# Mutating an antibody Fv against a DUF4926 domain-containing protein

The target is a bacterial DUF4926 domain-containing protein: MKFKLLETVVLTKDLKQYGLKRGDLGAIVEIYGSHNYEVEFVTADGHTQALVELNERDLRPVESRDIVSVRSLQATV

The starting Fv, with heavy (H:) and light (L:) chains each numbered sequentially: VH: QVQLVQSGAEVKKPGASVKVSCKASGYTRRTRPIHWVRQAPGQGLEWMGYIFIFYGMPKYNEKFRGKATMTSDTSASTAYMELSSLRSDDTAVYYCARQAPGEGGWAYWGQGTTVTVSS VL: DIVMTQSPSTLSASVGDRVTITCKASQDIDDSLAWYQQKPGKAPKLLISDADILQSGVPSRFSGSGSGTEFTLTISSLQPDDFATYFCQQNDDQPKTFGQGTKLEIK

Computed backbone of the complex, before any changes:
């Protein structure tokens, strides 16, 4: 499965160190060869929560039957 | 036209710190990282981590956690790496490197900065 | 960490020889492998990306092959300019790791 720059993708695993969970939406912001991507996850106010290198196996495209919902980050400080 | 120009060689005593710079020139995307690589004398290459100059967001190889601190200056298009509590085994050439668009390999390398730690 | 193991560590060969350097990954890395050439006092030079994609300006006598866990760099007809150390690098997962290097000596 290949993703394009600026494509919205869905995280398929938790990334606890970043406060991210399976199902969170991110955007492809850089491509590293055939299988790896830099993915940006942002909060609704535009802050970058994480910028993470992920393999295509950790991502899936948004699908037509997805229901998009809102998840608030847990307070850390 | 893309160039990575590093700061000059450094000689330091054990316990000191050193800050190496890598100035990126030519057009570059804000999300394209600058990697840091270490090569001890006569040895292989070790990836130390990367930083996004625009974001100032580093990612470290755990091996170098606490030894290296990566920062950036967006207005100067420059990445920095500071090495703390230097020991003789920190003697090495330190490179910065960057990929070509969409590539997994790193096509652009700085000339290297030799850091020598001796008493 | 993905361990990259190169063989041989040192290779002596004559001008005109076909030489092959191998790189083995400790786990499946698909085609996420690069080959670099490094000459004394110089930064590494990227030769091959994504296992088999020859970089611009690299002589066609260089080629790469392999996928999964075993990869090769081949020089079809060795030239004097090819005296150098060669490194493989995986970029499938962090930390990015390099093979220990293969020193190619020309006799």
């Amino acid at each position: 499965m290949k993703f394009k720059l600026l494509e919205t993708v869905v995280l398929t695993k938790d990334l606890k160190q970043y406060g991210l969970k399976r199902g969170d939406l991110g955007a492809i912001v850089e491509i590293y060869g055939s299988h790896n991507y830099e993915v940006e996850f942002v909060t609704a106010d535009g802050h970058t929560q994480a910028l993470v290198e992920l393999n295509e196996r950790d991502l899936r495209p948004v699908e037509s039957r997805d229901i998009v919902s809102v998840r608030s980050l847990q307070a850390t400080v | 036209q893309v160039q990575l120009v590093q700061s000059g060689a450094e000689v330091k005593k054990p316990g000191a710190s050193v800050k190496v710079s890598c100035k990126a020139s030519g057009y570059t995307r804000r999300t394209r990282p600058i990697h840091w690589v270490r090569q001890a004398p006569g040895q292989g290459l070790e990836w130390m981590g990367y930083i996004f100059i625009f974001y100032g967001m580093p990612k470290y190889n755990e091996k170098f956690r606490g030894k290296a601190t990566m920062t950036s200056d967006t207005s100067a298009s420059t990445a920095y790496m500071e090495l703390s509590s230097l020991r003789s085994d920190d003697t090495a050439v330190y490179y910065c490197a960057r990929q070509a668009p969409g590539e997994g390999g790193w096509a652009y390398w700085g000339q290297g900065t030799t850091v020598t730690v001796s008493s | 960490d993905i361990v990259m193991t190169q063989s041989p560590s040192t290779l002596s060969a004559s001008v005109g020889d076909r030489v092959t350097i191998t790189c083995k990954a400790s786990q499946d890395i698909d085609d996420s492998l690069a080959w670099y050439q490094q000459k004394p006092g110089k930064a590494p030079k990227l030769l091959i990306s994504d296992a088999d994609i020859l970089q611009s300006g690299v002589p066609s006598r260089f080629s790469g092959s392999g996928s999964g866990t075993e990869f090769t760099l081949t020089i079809s007809s060795l030239q004097p300019d090819d005296f150098a150390t060669y490194f493989c690098q995986q970029n499938d997962d962090q930390p990015k790791t390099f093979g220990q290097g293969t020193k190619l000596e020309i006799k």

All structures and binding effects described here are computed, not measured.

## Variant 1

Consider H:Pro33Val with H:Phe52Val. The CDR-H1 proline rests against target Tyr32, and the CDR-H2 phenylalanine against target Glu38 and Leu51. Relative to the starting design, our current lead, predicted affinity is sharply lowered.

H:Val33 only grazes the target, H:Val52 keeps Leu51 alone, and hydrogen bonds to target Val29 and Glu38 disappear. Valine probably fills these sites poorly, though the mutations cannot be judged separately.

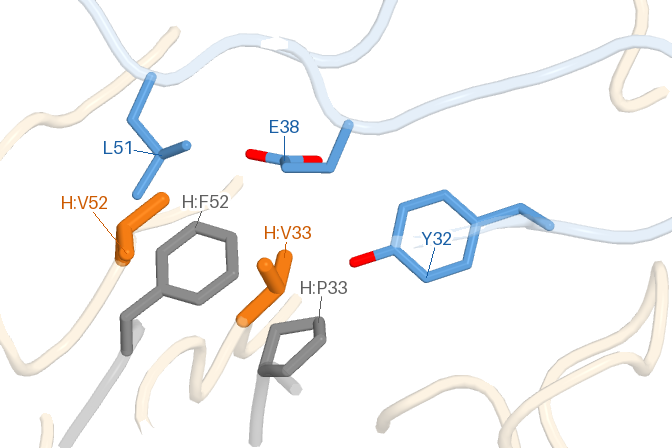
H:Phe52Val and H:Pro33Val near target Tyr32, Glu38 and Leu51, with old side chains gray, new ones orange and target residues blue. In every panel, a dashed line is a polar contact in that particular model; some don't hold up in repeat predictions, and the text doesn't count them.

## Variant 2

H:Pro33Leu replaces the same proline, while L:Asp30Thr changes a CDR-L1 residue lying against target His35. The predicted effect on binding is unfavorable.

Leucine maintains contact with target Tyr32, but threonine hardly reaches His35, and H:Arg32 loses its salt bridge to target Glu30. Either loss could contribute.

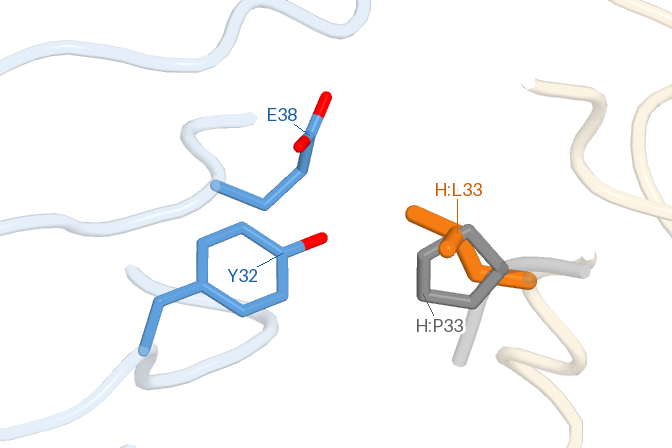
H:Pro33Leu beside target Tyr32 and Glu38.

## Variant 3

L:Asp31 in CDR-L1 hydrogen-bonds to target His35. L:Asp92 in CDR-L3 hydrogen-bonds to target Asn36 and Asn55 and forms a salt bridge with Arg57. The binder is modified through L:Asp31Leu and L:Asp92Glu, and its predicted affinity falls steeply.

The complex cannot be modelled reliably, so there are no new contacts to explain the result.

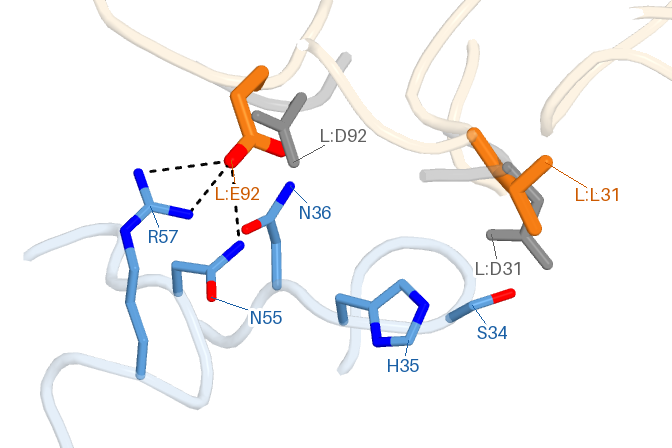
L:Asp92Glu and L:Asp31Leu with target Ser34, His35, Asn36, Asn55 and Arg57.

## Variant 4

The backbone of L:Asn91, in CDR-L3, hydrogen-bonds to target Asn36. Carrying L:Asn91Arg, the binder is expected to attach less firmly.

The bond is lost, and arginine merely brushes target Tyr32, Asn36 and Glu53. It forms no salt bridge with that glutamate, suggesting that the long side chain is poorly placed to use its charge.

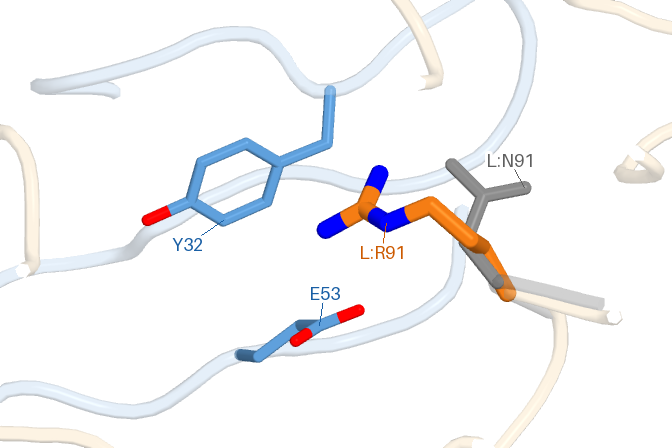
L:Asn91Arg near target Tyr32 and Glu53.

## Variant 5

H:Pro33Asn and H:Phe52Tyr add polar groups where the current lead meets target Tyr32, Glu38 and Leu51. If the binder takes on both, its engagement is predicted to be impaired.

Asparagine makes only glancing contacts, and tyrosine holds Leu51 but not Glu38. H:Tyr50 shifts its hydrogen bond from target Glu38 to the Glu53 backbone. The original nonpolar pair seems to fit better.

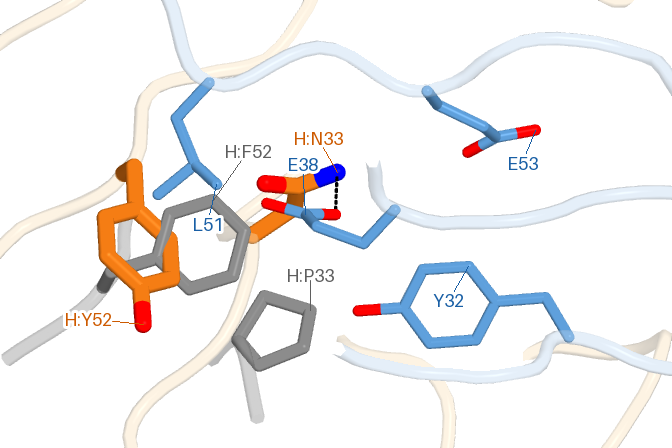
H:Phe52Tyr and H:Pro33Asn with target Tyr32, Glu38, Leu51 and Glu53.

## Variant 6

Next comes H:Gly102Arg, at a CDR-H3 position whose backbone hydrogen-bonds to that of target Gly33. Relative to the current lead, predicted binding persists essentially unchanged, and the mutation is not adopted.

The backbone bond survives, and arginine settles against target Ile31 without evident benefit. The main chain probably does the important work here.

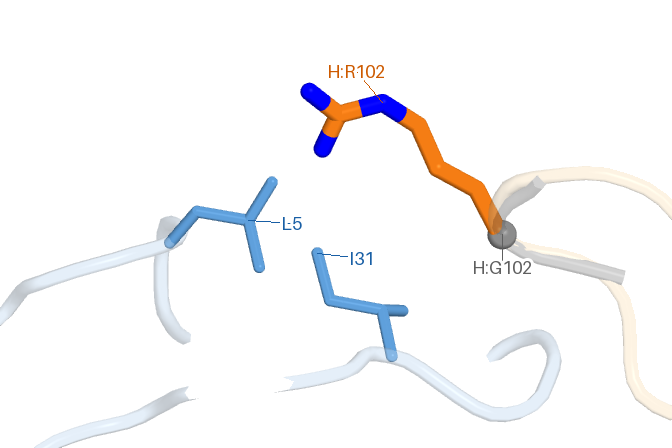
H:Gly102Arg beside target Leu5 and Ile31.

## Variant 7

Consider H:Phe52Asp, replacing the ring against target Glu38 and Leu51, together with L:Asp30Asn beside target His35. Computed affinity is greatly lowered.

L:Asn30 retains its contact, whereas H:Asp52 scarcely meets Leu51, and both H:Pro33 and H:Tyr50 lose their partners. Trading a hydrophobic ring for a negative charge near target Glu38 is the likelier cause, although it is not tested alone.

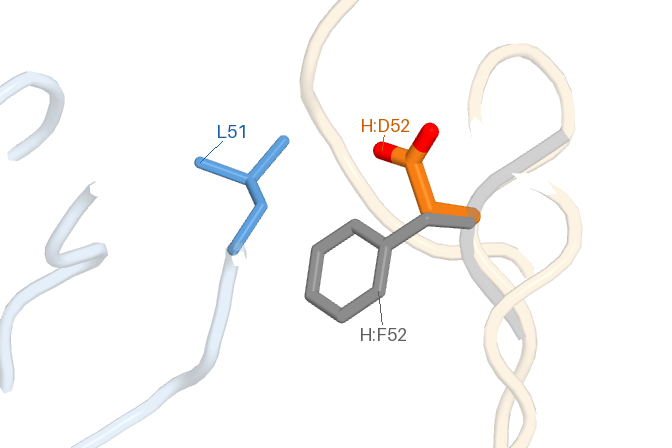
H:Phe52Asp near target Leu51, with the old binder overlaid on the new pose.

## Variant 8

L:Asp31Leu now appears alone, replacing the aspartate that hydrogen-bonds to target His35. The prediction is unfavorable.

Leucine finds no stable contact. Neighboring L:Asp30 picks up a hydrogen bond to His35, apparently without compensating, which suggests that L:31 needs a polar partner for the histidine.

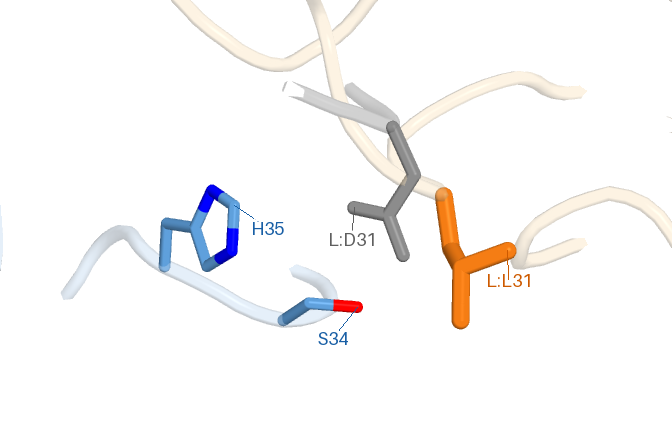
L:Asp31Leu beside target Ser34 and His35.

## Variant 9

H:Gly104, in CDR-H3, lies just within reach of target Tyr32 and Gly33. Through H:Gly104Thr it gains a branched side chain, and modelled affinity falls.

Threonine engages no more closely, while hydrogen bonds from H:Gln99 to target Ile31 and from L:Asp92 to target Asn36 vanish. Glycine's small size or flexibility may let the surrounding loops sit properly.

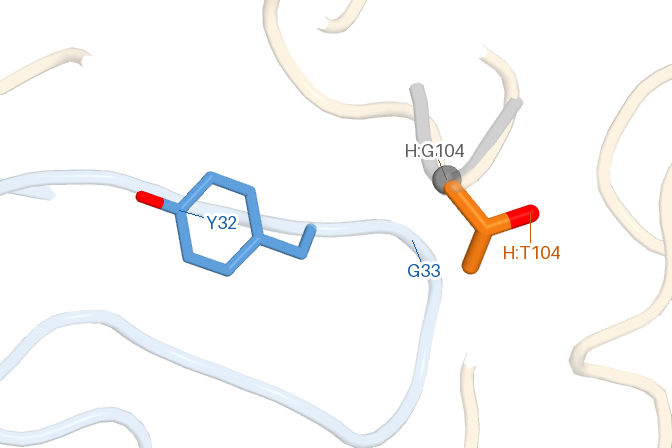
H:Gly104Thr near target Tyr32 and Gly33.

## Variant 10

H:Arg32Gln removes the CDR-H1 charge paired with target Glu30, and H:Gly104Tyr enlarges the glycine near target Tyr32 and Gly33. Carrying both, the binder is predicted to hold less firmly.

Glutamine hydrogen-bonds to Glu30, and tyrosine contacts target Tyr32 and Asn36 and hydrogen-bonds to Glu53. However, H:Pro33, H:Tyr50 and H:Gln99 all lose interactions. As with threonine, bulk at H:104 may displace its neighbors, though the missing salt bridge could also matter.

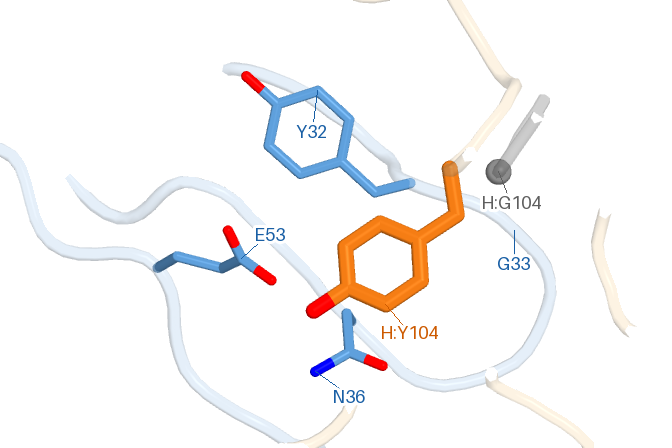
H:Gly104Tyr among target Tyr32, Gly33, Asn36 and Glu53.

## Variant 11

L:Asp30 lies against target His35 without hydrogen-bonding to it. If the binder takes on L:Asp30Leu, its engagement is expected to be enhanced. This variant becomes the current lead.

Leucine keeps the contact, plausibly because a nonpolar side chain can cover the histidine ring without the cost of stripping water from a charge. Elsewhere, H:Arg29 gains a hydrogen bond to the target Val29 backbone, as does H:Gln99 to target Glu30.

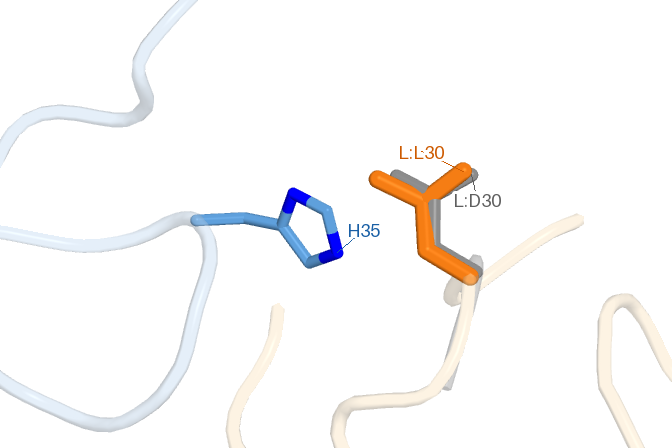
L:Asp30Leu beside target His35.

## Variant 12

H:Gln99Val alters a CDR-H3 residue that touches target Tyr32 and hydrogen-bonds to Glu30 and the Ile31 backbone. Relative to the current lead, computed binding stays about the same, and glutamine is retained.

Valine keeps only the Tyr32 contact. The lost hydrogen bonds may be worth little overall, since the same groups can bond to water instead.

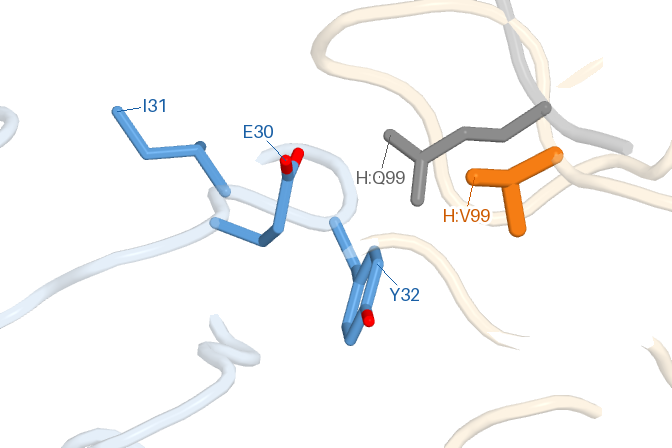
H:Gln99Val with target Glu30, Ile31 and Tyr32.

## Variant 13

Consider H:Gly102Glu, at the backbone link to target Gly33, with L:Asp50Pro, at a CDR-L2 position that skims target Gly33 and Ser34. Predicted affinity is lowered.

Glutamate preserves the link and leans on target Ile31, while proline stays peripheral. H:Arg29, H:Arg32 and H:Met57 lose contacts. Since arginine is tolerated at H:102, negative charge near this acidic surface is more suspect than size, but proline might also distort its own loop.

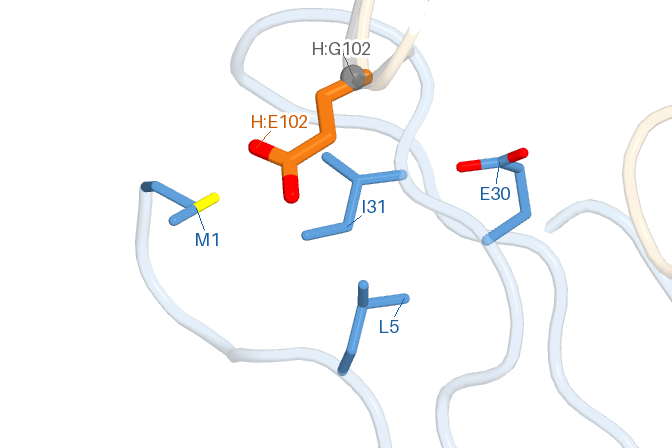
H:Gly102Glu near target Met1, Leu5, Glu30 and Ile31.

## Variant 14

H:Tyr55Gly removes a CDR-H2 ring resting on target Leu51. L:Asn91Asp changes a residue that, in the current lead, only grazes target Asn36 and Glu53. The predicted effect is strongly unfavorable.

No dependable binding pose emerges. Lost hydrophobic cover on Leu51 and repulsion from Glu53 are both plausible causes, but remain conjecture.

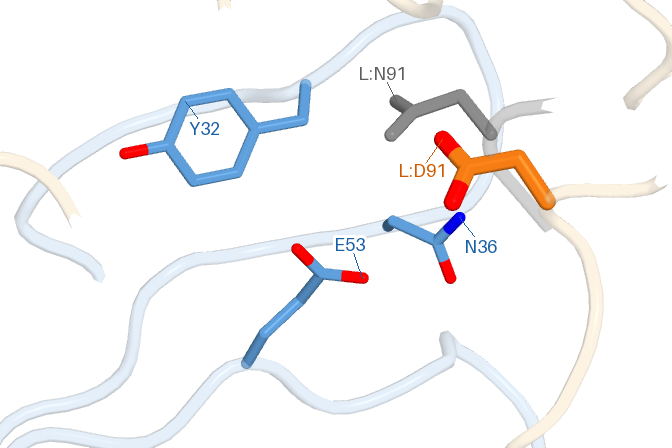
L:Asn91Asp with target Tyr32, Asn36 and Glu53.

## Variant 15

H:Lys59, in CDR-H2, touches target Tyr18 and hydrogen-bonds to the Leu51 backbone. L:Asp92 now holds only target Asn36, through its own backbone. The binder is modified through H:Lys59Ile and L:Asp92Leu, and its predicted affinity rises. Both mutations enter the current lead.

Isoleucine keeps the Tyr18 contact. Leucine nestles against target Asn55, while its backbone bonds to Asn36 and Asn55. CDR-H1 also engages target Glu30 more closely, although some other heavy-chain contacts lapse. With the aspartate no longer in a salt bridge, a nonpolar side chain may serve L:92 better.

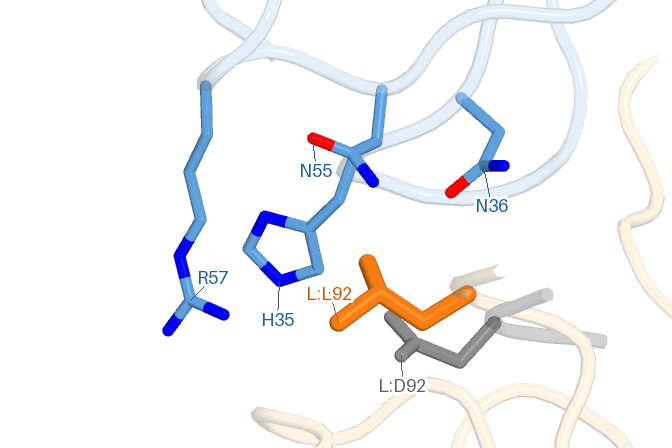
L:Asp92Leu among target His35, Asn36, Asn55 and Arg57.

## Variant 16

H:Arg29Ser shortens a CDR-H1 residue that forms a salt bridge with target Glu30 and hydrogen-bonds to the Val29 backbone. H:Ile59Lys restores lysine beside target Tyr18. Carrying both, the binder is expected to attach more firmly, and it becomes the current lead.

Serine hydrogen-bonds to Glu30, while lysine only brushes target Gln17 and Tyr18. These sparser contacts do not explain the gain. The result does suggest that isoleucine at H:59 is dispensable.

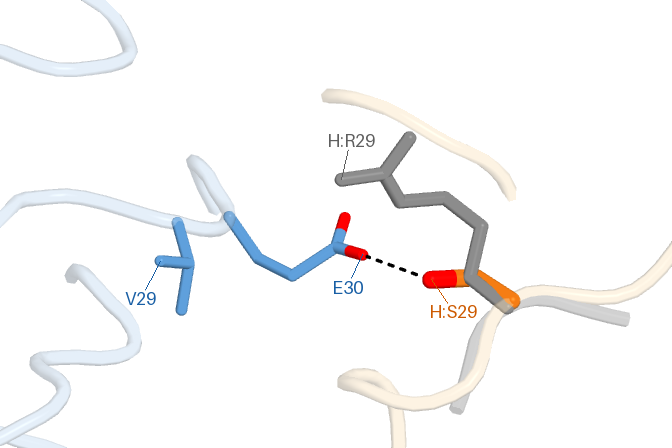
H:Arg29Ser beside target Val29 and Glu30.

## Variant 17

H:Arg32 lies against target Tyr32 and forms a salt bridge with Glu30. If the binder takes on H:Arg32Trp, its engagement is predicted to be severely impaired.

Tryptophan touches and hydrogen-bonds to Glu30, but offers no charge and gives up Tyr32. Contacts gained elsewhere do not compensate. Together with variant 10, this points to a need for a long, positive side chain here.

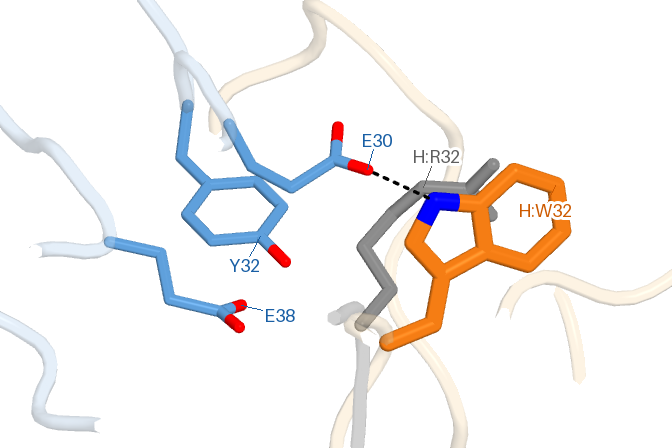
H:Arg32Trp with target Glu30, Tyr32 and Glu38.

## Variant 18

H:Gly102Glu changes the glycine now bonded to the backbones of target Ile31 and Gly33, while L:Leu30Asp returns aspartate to the contact with target His35. Relative to the current lead, modelled binding deteriorates.

Both positions keep their contacts, but L:Leu92 and L:Asp93 lose hold of target Asn55. The result agrees with variants 11 and 13 in suggesting that these sites disfavor acids, without showing which matters more.

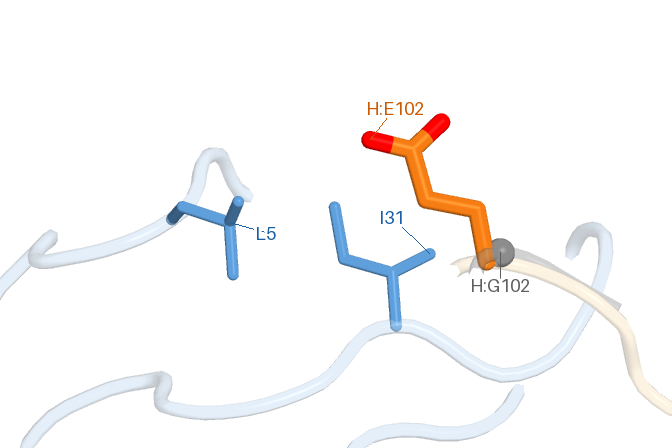
H:Gly102Glu beside target Leu5 and Ile31.

## The resulting design and the target's preferences

The best design overall is variant 16: VH: QVQLVQSGAEVKKPGASVKVSCKASGYTSRTRPIHWVRQAPGQGLEWMGYIFIFYGMPKYNEKFRGKATMTSDTSASTAYMELSSLRSDDTAVYYCARQAPGEGGWAYWGQGTTVTVSS VL: DIVMTQSPSTLSASVGDRVTITCKASQDILDSLAWYQQKPGKAPKLLISDADILQSGVPSRFSGSGSGTEFTLTISSLQPDDFATYFCQQNLDQPKTFGQGTKLEIK

It differs from the start by H:Arg29Ser, L:Asp30Leu and L:Asp92Leu. Its interface is confidently modelled, and its predicted binding is far stronger than that of the starting Fv.

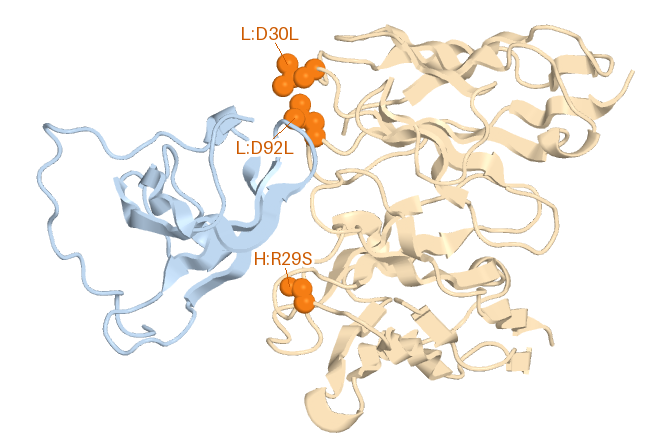
The final complex, with the target pale blue, the binder pale orange and side chains that differ from the start as orange spheres.

On the heavy chain, the predictions favor arginine at H:32 to pair with target Glu30, supported by the small hydrogen-bonding residues H:Ser29 and H:Thr31. They favor hydrophobic cover from H:Phe52, H:Tyr55 and H:Met57 over target Thr48, Ala50 and Leu51. H:102 binds target Ile31 and Gly33 through its backbone and accepts glycine or arginine, while H:99 accepts glutamine or valine against target Tyr32. H:Pro33 and H:Gly104 appear best left alone.

On the light chain, they favor leucine at L:30 and aspartate at L:31 around target His35, with asparagine at L:91 and leucine at L:92 along Asn36 and Asn55. L:Asp93 and L:Lys96 supply opposite charges for target Arg57 and Glu53.

The predictions discourage tryptophan at H:32, bulk at H:104, leucine at L:31 and arginine at L:91. Paired mutations also argue, less conclusively, against removing the CDR-H2 rings at H:52 and H:55 or placing acids at H:52, H:102 or L:91, near this target's glutamate-rich face.